# Designing a nanobody against an MpsC domain protein

The target was the Na+-translocating membrane potential-generating system MpsC domain-containing protein, possibly just one domain of it.

Target sequence: MAEPQADAQLVSVTSVIANLVVRVTRDATGRGPTQARAYLNGDLVTVVMQDTLTKGEHTLVDFDRKELVLGTRRAFQEAMGPALIAGVEEATGRTVVAFLSSNSVDPDYSVESFILAPQKAALLV

Starting nanobody, numbered sequentially along the chain: QVQLVESGGGLVQAGGSLRLSCAASGFTFSSVDMGWYRQAPGKEREFVAAIFKGGSFTYYADSVKGRFTISRDNAKNTVYLQMNSLKPEDTAVYYCAVLTVDAYLGTLRVSYWGQGTQVTVSS

Predicted structure:
């Protein structure tokens, strides 16, 4: 217990969140995005993912079935919701009160948003 | 009094495996996040892996992803690090740590450090 504290590598919560969302998405759909970035601002967590479409989804888009791809994406996001919420709650130490998902096919983006329960405002002013 | 005691370190050939254990006492183990860090001589203590109190959620440094696995056994108050496909650059003192998540600062912070266990990977 009396060991001197050494400087240690900092680990950002947003890096943990981005990693979690990529992993859950890859496990559920078979393919993860090529890029992901997480943001934490006040009570909002947002994860923006690029290049998320699977090979099968690209085929559907090429055959003019974009609406089916968007419907399938909604279904996957509903199925992943509990795992994503639990991970964000663990990574932030805060409660998620809402989970929102949005998708774009062209350009290929997916956004996962988490509304966190408000914290006491103690040191902001 | 918080105590973290690492064990399982040693000398191993490249490509080999080791399993580290960290026995914890002095706090409610199931209510805290745990991690492993490592430090080579002359270098900053670097993050290796974290496991959150829920037990299923883990996070790894890129340099060990796919080779190392962190786990915990709340009944034994113990966190583990399974190290596979070891490389000479994995040589370091490995430290068990109690982590605190600071949502306002956006970082993992180490609340307590273990004493460390030496891992040496020979070529």
């Amino acid at each position: 217990m009396a060991e001197p504290q050494a400087d240690a590598q900092l680990v950002s919560v947003t890096s943990v969140i981005a990693n979690l969302v990529v992993r859950v998405t890859r496990d559920a759909t078979g393919r993860g995005p090529t890029q992901a970035r997480a943001y934490l601002n006040g009570d909002l967590v947002t994860v923006v993912m690029q290049d998320t479409l699977t090979k099968g989804e690209h085929t559907l888009v090429d055959f003019d079935r974009k609406e089916l791809v968007l419907g399938t994406r909604r279904a996957f996001q509903e199925a992943m919701g509990p795992a994503l919420i639990a991970g964000v709650e663990e990574a932030t130490g805060r409660t998620v009160v809402a989970f929102l998902s949005s998708n774009s096919v062209d350009p290929d983006y997916s956004v996962e948003s988490f509304i966190l329960a408000p914290q006491k405002a103690a040191l902001l002013v | 009094q918080v105590q973290l005691v690492e064990s399982g370190g040693g000398l191993v050939q490249a490509g080999g495996s080791l399993r580290l254990s960290c026995a914890a006492s002095g706090f409610t183990f199931s209510s805290v996040d745990m991690g492993w860090y490592r430090q080579a001589p002359g270098k900053e203590r670097e993050f290796v892996a974290a496991i959150f109190k829920g037990g299923s959620f883990t996070y790894y440094a890129d340099s060990v992803k796919g080779r190392f696995t962190i786990s915990r056994d709340n009944a034994k108050n113990t966190v583990y690090l399974q190290m596979n496909s070891l490389k000479p650059e994995d040589t370091a003192v490995y430290y068990c740590a109690v982590l605190t998540v600071d949502a306002y600062l956006g970082t993992l912070r180490v609340s307590y450090w273990g004493q460390g266990t030496q891992v040496t990977v020979s070529s």

All structures and outcomes here were computed, so each verdict reflects a model's prediction and not an experiment.

Round 1. The swap Asp102Leu in the binder's CDR3 left it much less likely to bind, by the model, than the template (the best design so far, here the starting nanobody). Asp102 had no steady target contact, yet the variant could not be placed confidently. The contacts did not explain this; perhaps aspartate supported the loop's shape.

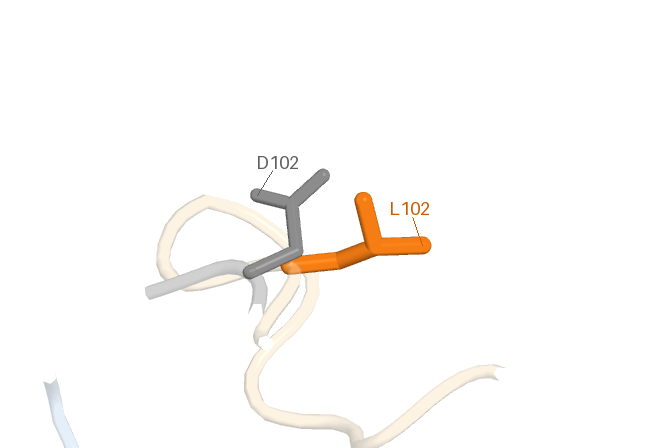
Asp102Leu, with no target residue close enough to draw; close-ups show the old side chain in gray, the new in orange and target residues in blue. These views use one predicted model apiece and draw its polar contacts as dashes; the text counts only contacts that most of the models share.

Round 2. Gly54Lys in CDR2 made predicted binding more likely, and the variant became the template. Both residues hydrogen-bonded to target Glu90 through their backbone. A positive charge near that acid may have helped, although no salt bridge appeared.

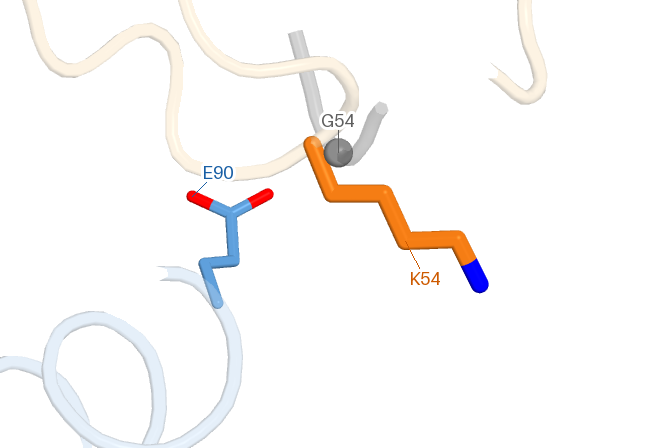
Gly54Lys with target Glu90.

Round 3. With Tyr59Glu/Tyr104Phe, the model found binding far less likely. Tyr59 in CDR2 had rested on target Val11, Ser15, Val16 and Asn19, while Tyr104 in CDR3 had no steady partner. No reliable pose remained. Replacing a ring with a charge against the valines was the plausible cause, but the swaps were not separated.

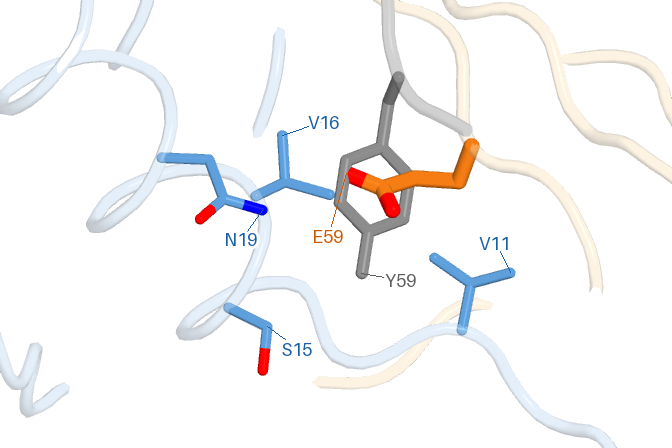
Tyr59Glu with target Val11, Ser15, Val16 and Asn19.

Round 4. Tyr104Arg alone left the predicted chance of binding about level, so the template stayed. Arginine only grazed target Leu124, and binder Phe57 traded contact with target Gly87 for Val16. Position 104 appeared tolerant, adding to the suspicion on position 59 in round 3.

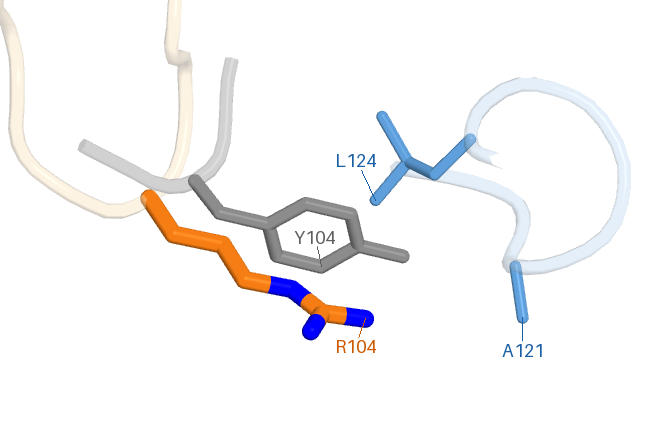
Tyr104Arg with target Ala121 and Leu124.

Round 5. The Tyr59Trp variant was much less likely to bind, by the model. Tyrosine's fit against target Val11, Ser15, Val16 and Asn19 gave way to an uncertain pose. Being aromatic was apparently not enough, and the larger ring may not have fitted.

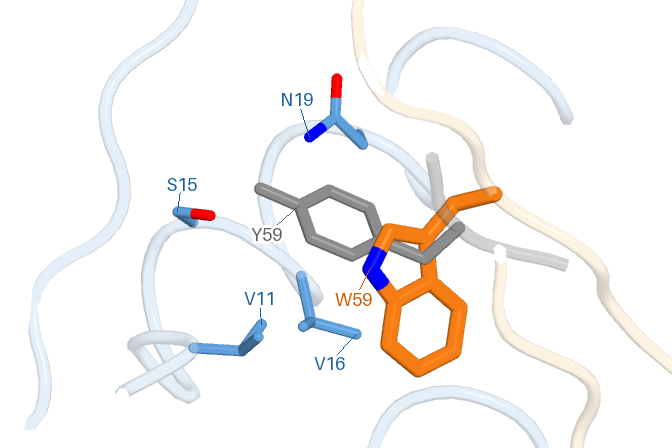
Tyr59Trp with target Val11, Ser15, Val16 and Asn19.

Round 6. Val101Leu/Thr107Ile, both in CDR3, lowered the modelled likelihood of binding. Leu101 touched target Thr92 as valine had, and Ile107 settled on target Val11, which threonine had only brushed. However, binder framework residues Arg45 and Phe47 lost their backbone hydrogen bonds to target Gln9, which may have outweighed the added packing.

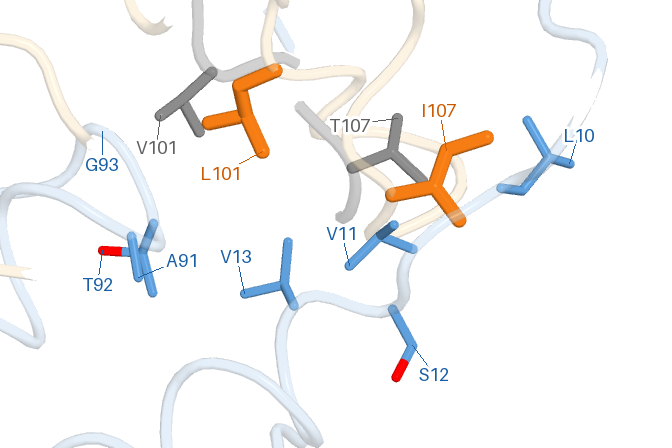
Val101Leu/Thr107Ile with target Leu10 to Val13 and Ala91 to Gly93.

Round 7. Binding became far less likely in the model after Tyr59Ser. Serine kept a hydroxyl but lacked the ring that had covered target Val11, Ser15, Val16 and Asn19, and no dependable pose emerged. Since both larger and smaller residues fared poorly, the patch seemed to need tyrosine's particular shape.

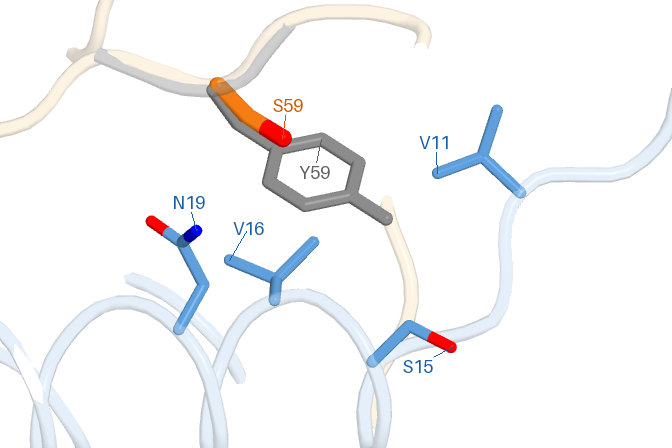
Tyr59Ser, laid onto the earlier design's pose, with target Val11, Ser15, Val16 and Asn19.

Round 8. Val101Ile was about as likely to bind as the template, by the model, and was not kept. Isoleucine held the contact with target Thr92 and reached Ala91, while binder Phe57 picked up target Val16. A slightly larger side chain, branched like valine, was accommodated without benefit.

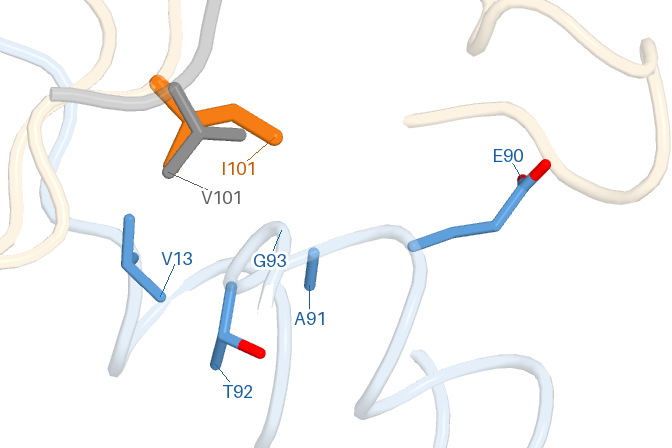
Val101Ile with target Val13 and Glu90 to Gly93.

Round 9. Phe57Met/Gly106Ile made no real difference to predicted binding, and the template stood. In CDR2, Met57 kept phenylalanine's contacts with target Gly87 and Glu90 and added Ala91. In CDR3, Ile106 preserved glycine's backbone hydrogen bond to target Val13 and also leaned on Val13 and Leu40. More hydrophobic contact did not guarantee a better design.

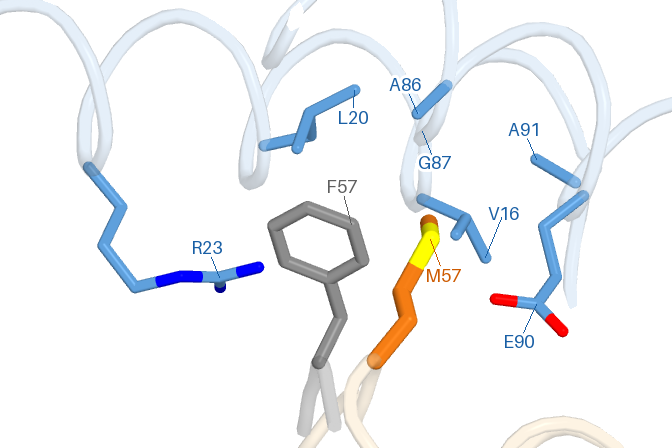
Phe57Met with nearby target residues, including Gly87, Glu90 and Ala91.

Round 10. Phe52His in CDR2 sharply reduced the predicted likelihood of binding. Phenylalanine had packed against target Val16 and Glu90; with histidine, the model could not settle on a pose. The smaller, more polar ring probably made a poor cover for that valine.

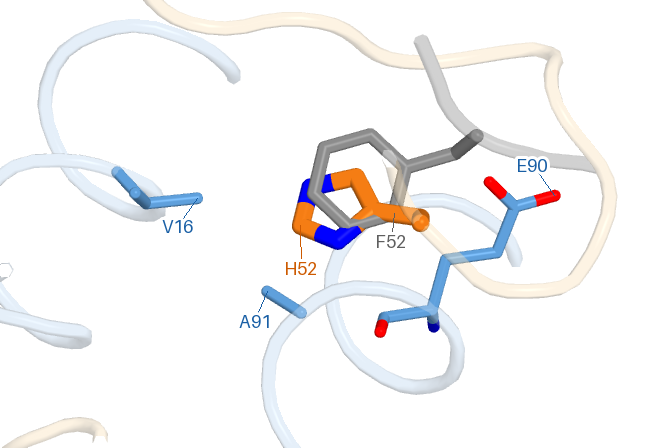
Phe52His with target Val16, Glu90 and Ala91.

Round 11. Val101Leu on its own was much less likely to bind, by the model. Valine had sat on target Thr92, whereas leucine yielded no trustworthy pose. Because isoleucine was tolerated, branching next to the backbone seemed to matter more than size. The milder loss in round 6 suggested that Thr107Ile had partly compensated.

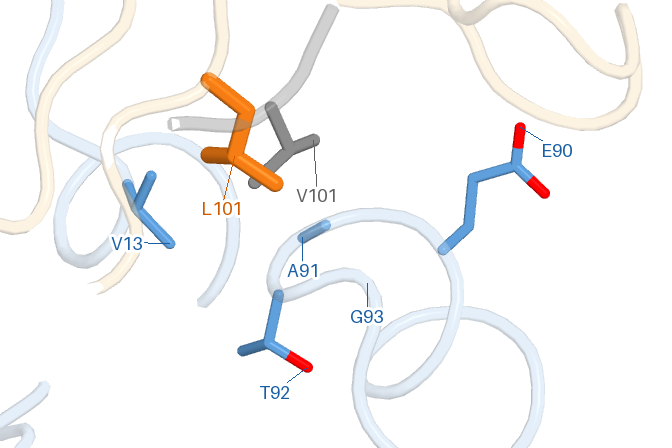
Val101Leu with target Val13 and Glu90 to Gly93.

Round 12. After Gly55Ile in CDR2, binding was predicted to be about equally likely, and the swap was dropped. Glycine's backbone hydrogen bond to target Glu90 was replaced by packing against the same residue, apparently an even trade.

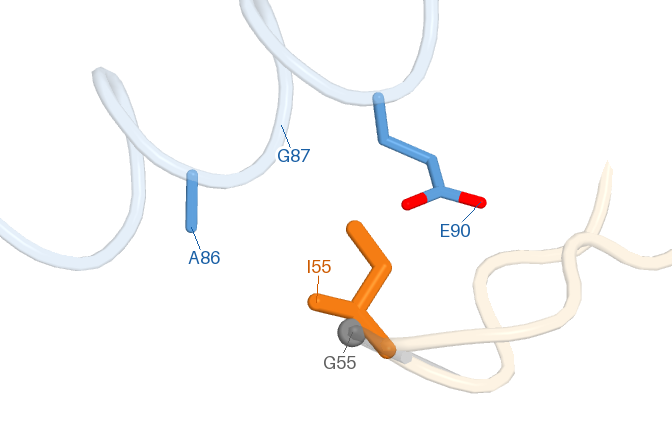
Gly55Ile with target Ala86, Gly87 and Glu90.

Round 13. Gly55Thr was more likely to bind, by the model, and joined Lys54 in the template. Threonine kept the backbone hydrogen bond to target Glu90, bonded to it through its side chain too, and packed on Ala86 and Glu90. Binder Phe57 moved off target Gly87 toward Val16, Asn19 and Arg23. The contrast with isoleucine suggested that the hydroxyl, a natural partner for a carboxylate, made the difference.

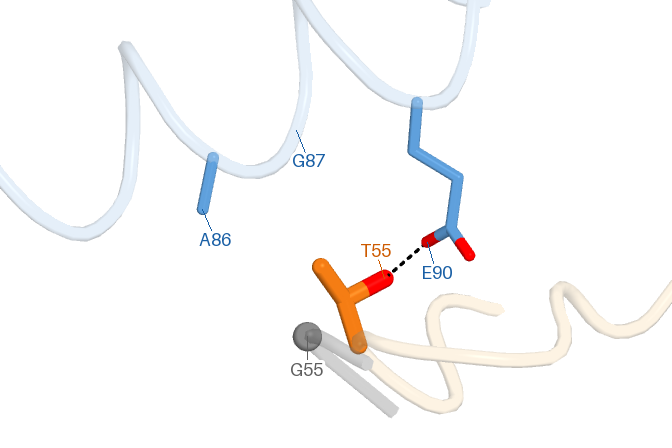
Gly55Thr with target Ala86, Gly87 and Glu90.

Round 14. The model rated Phe57Tyr/Tyr104His about as likely to bind as the template, which was retained. Tyr57 stayed on target Val16 and Leu20 and hydrogen-bonded to Asn19 and the Leu20 backbone, but no longer packed on Arg23. His104 hydrogen-bonded to target Gln119, which tyrosine had only skimmed, while binder Arg109 lost touch with target Gln5. Gains and losses may have cancelled.

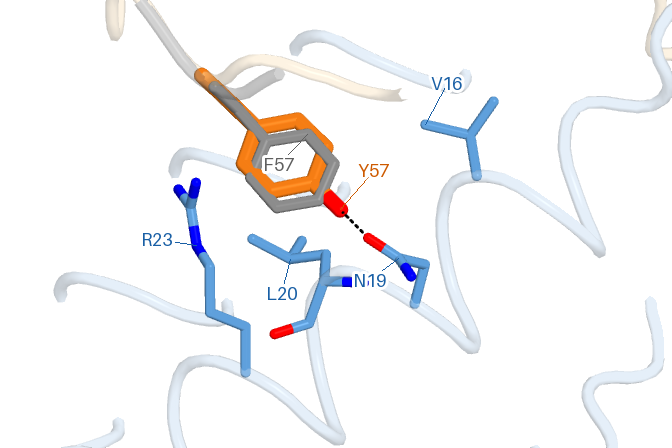
Phe57Tyr with target Val16, Asn19, Leu20 and Arg23.

Round 15. Tyr59Ile/Leu108Glu made modelled binding far less likely. Both original residues had packed on target Val11, and Leu108 in CDR3 had also paired with its backbone. The variant had no convincing pose. Losing the ring or placing an acid beside that valine could each have been responsible.

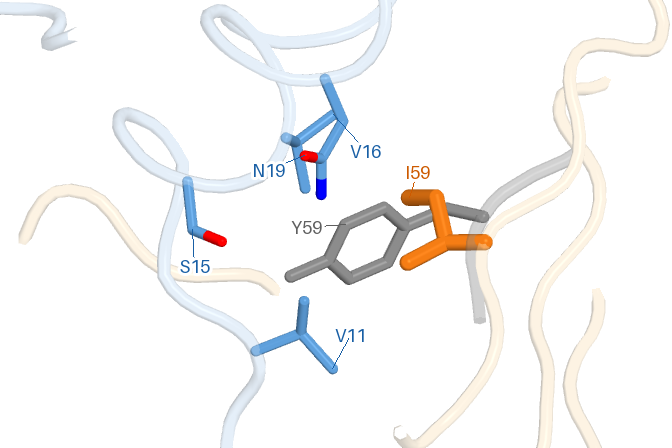
Tyr59Ile with target Val11, Ser15, Val16 and Asn19.

Round 16. Asp33Asn/Ala103Arg raised the predicted likelihood of binding, and both swaps entered the template. In CDR1, Asp33 had placed a negative charge near target Glu90, whereas neutral asparagine merely grazed it. In CDR3, Arg103 kept alanine's packing on target Arg94 and backbone hydrogen bond to Gln119, adding a side-chain bond to Gln119 despite the like charge of Arg94. Relieved repulsion, the new bond or both may have helped; neither swap was tried alone.

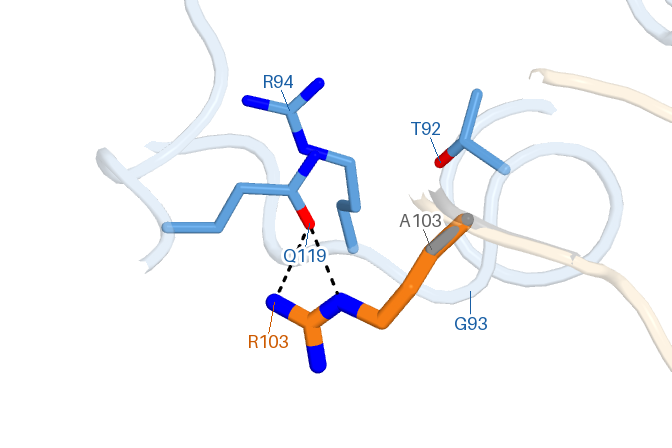
Ala103Arg with target Thr92, Gly93, Arg94 and Gln119.

Round 17. Ser56Ile in CDR2 left the predicted chance of binding essentially unchanged and was not adopted. Both residues made only glancing contact with target Glu90, so the larger side chain seemed to find nothing to pack against.

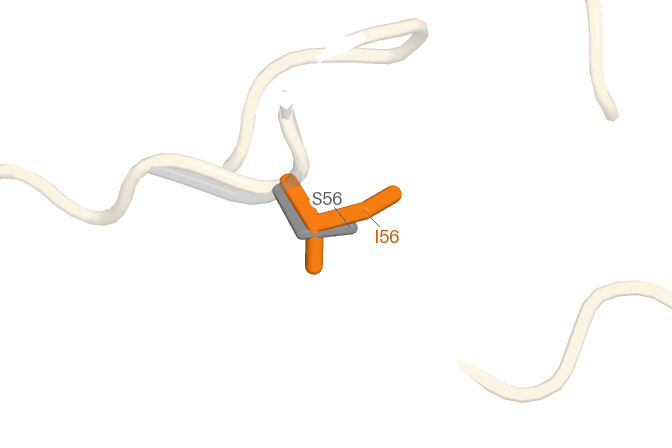
Ser56Ile, with no target residue close enough to draw.

The best design came from round 16 and carried Asp33Asn/Gly54Lys/Gly55Thr/Ala103Arg. By the model, it was much more likely to bind than the starting nanobody, and its interface was predicted with confidence.

Final sequence: QVQLVESGGGLVQAGGSLRLSCAASGFTFSSVNMGWYRQAPGKEREFVAAIFKKTSFTYYADSVKGRFTISRDNAKNTVYLQMNSLKPEDTAVYYCAVLTVDRYLGTLRVSYWGQGTQVTVSS

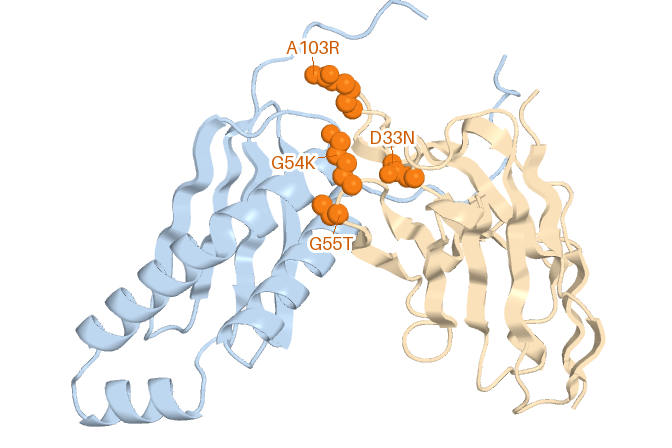
The whole final complex, with the target pale blue, the binder pale orange and side chains that differ from the start as orange spheres.

The predictions favored a binder that preserved its hydrophobic core contacts: Tyr59 and Phe52 over target Val16, Leu108 on target Val11, and valine or isoleucine at binder position 101 against target Thr92. The target's N-terminal stretch was held through backbone hydrogen bonds, its Gln9 by binder Arg45 and Phe47, and its Val11 and Val13 by binder Leu108 and Gly106. Binder Tyr37 and Trp113 packed on target Ala8.

Around target Glu90, the model preferred lysine at binder position 54 and a small hydroxyl-bearing side chain at 55. It also favored neutral Asn33 together with Arg103, which reached target Gln119. Binder positions 56, 57, 104 and 106 accepted the alternatives tried, some only in pairs, without gain. The predictions argued against replacing binder Tyr59, putting histidine at 52, or putting leucine at 101 or 102, even though Asp102 made no steady contact with the target.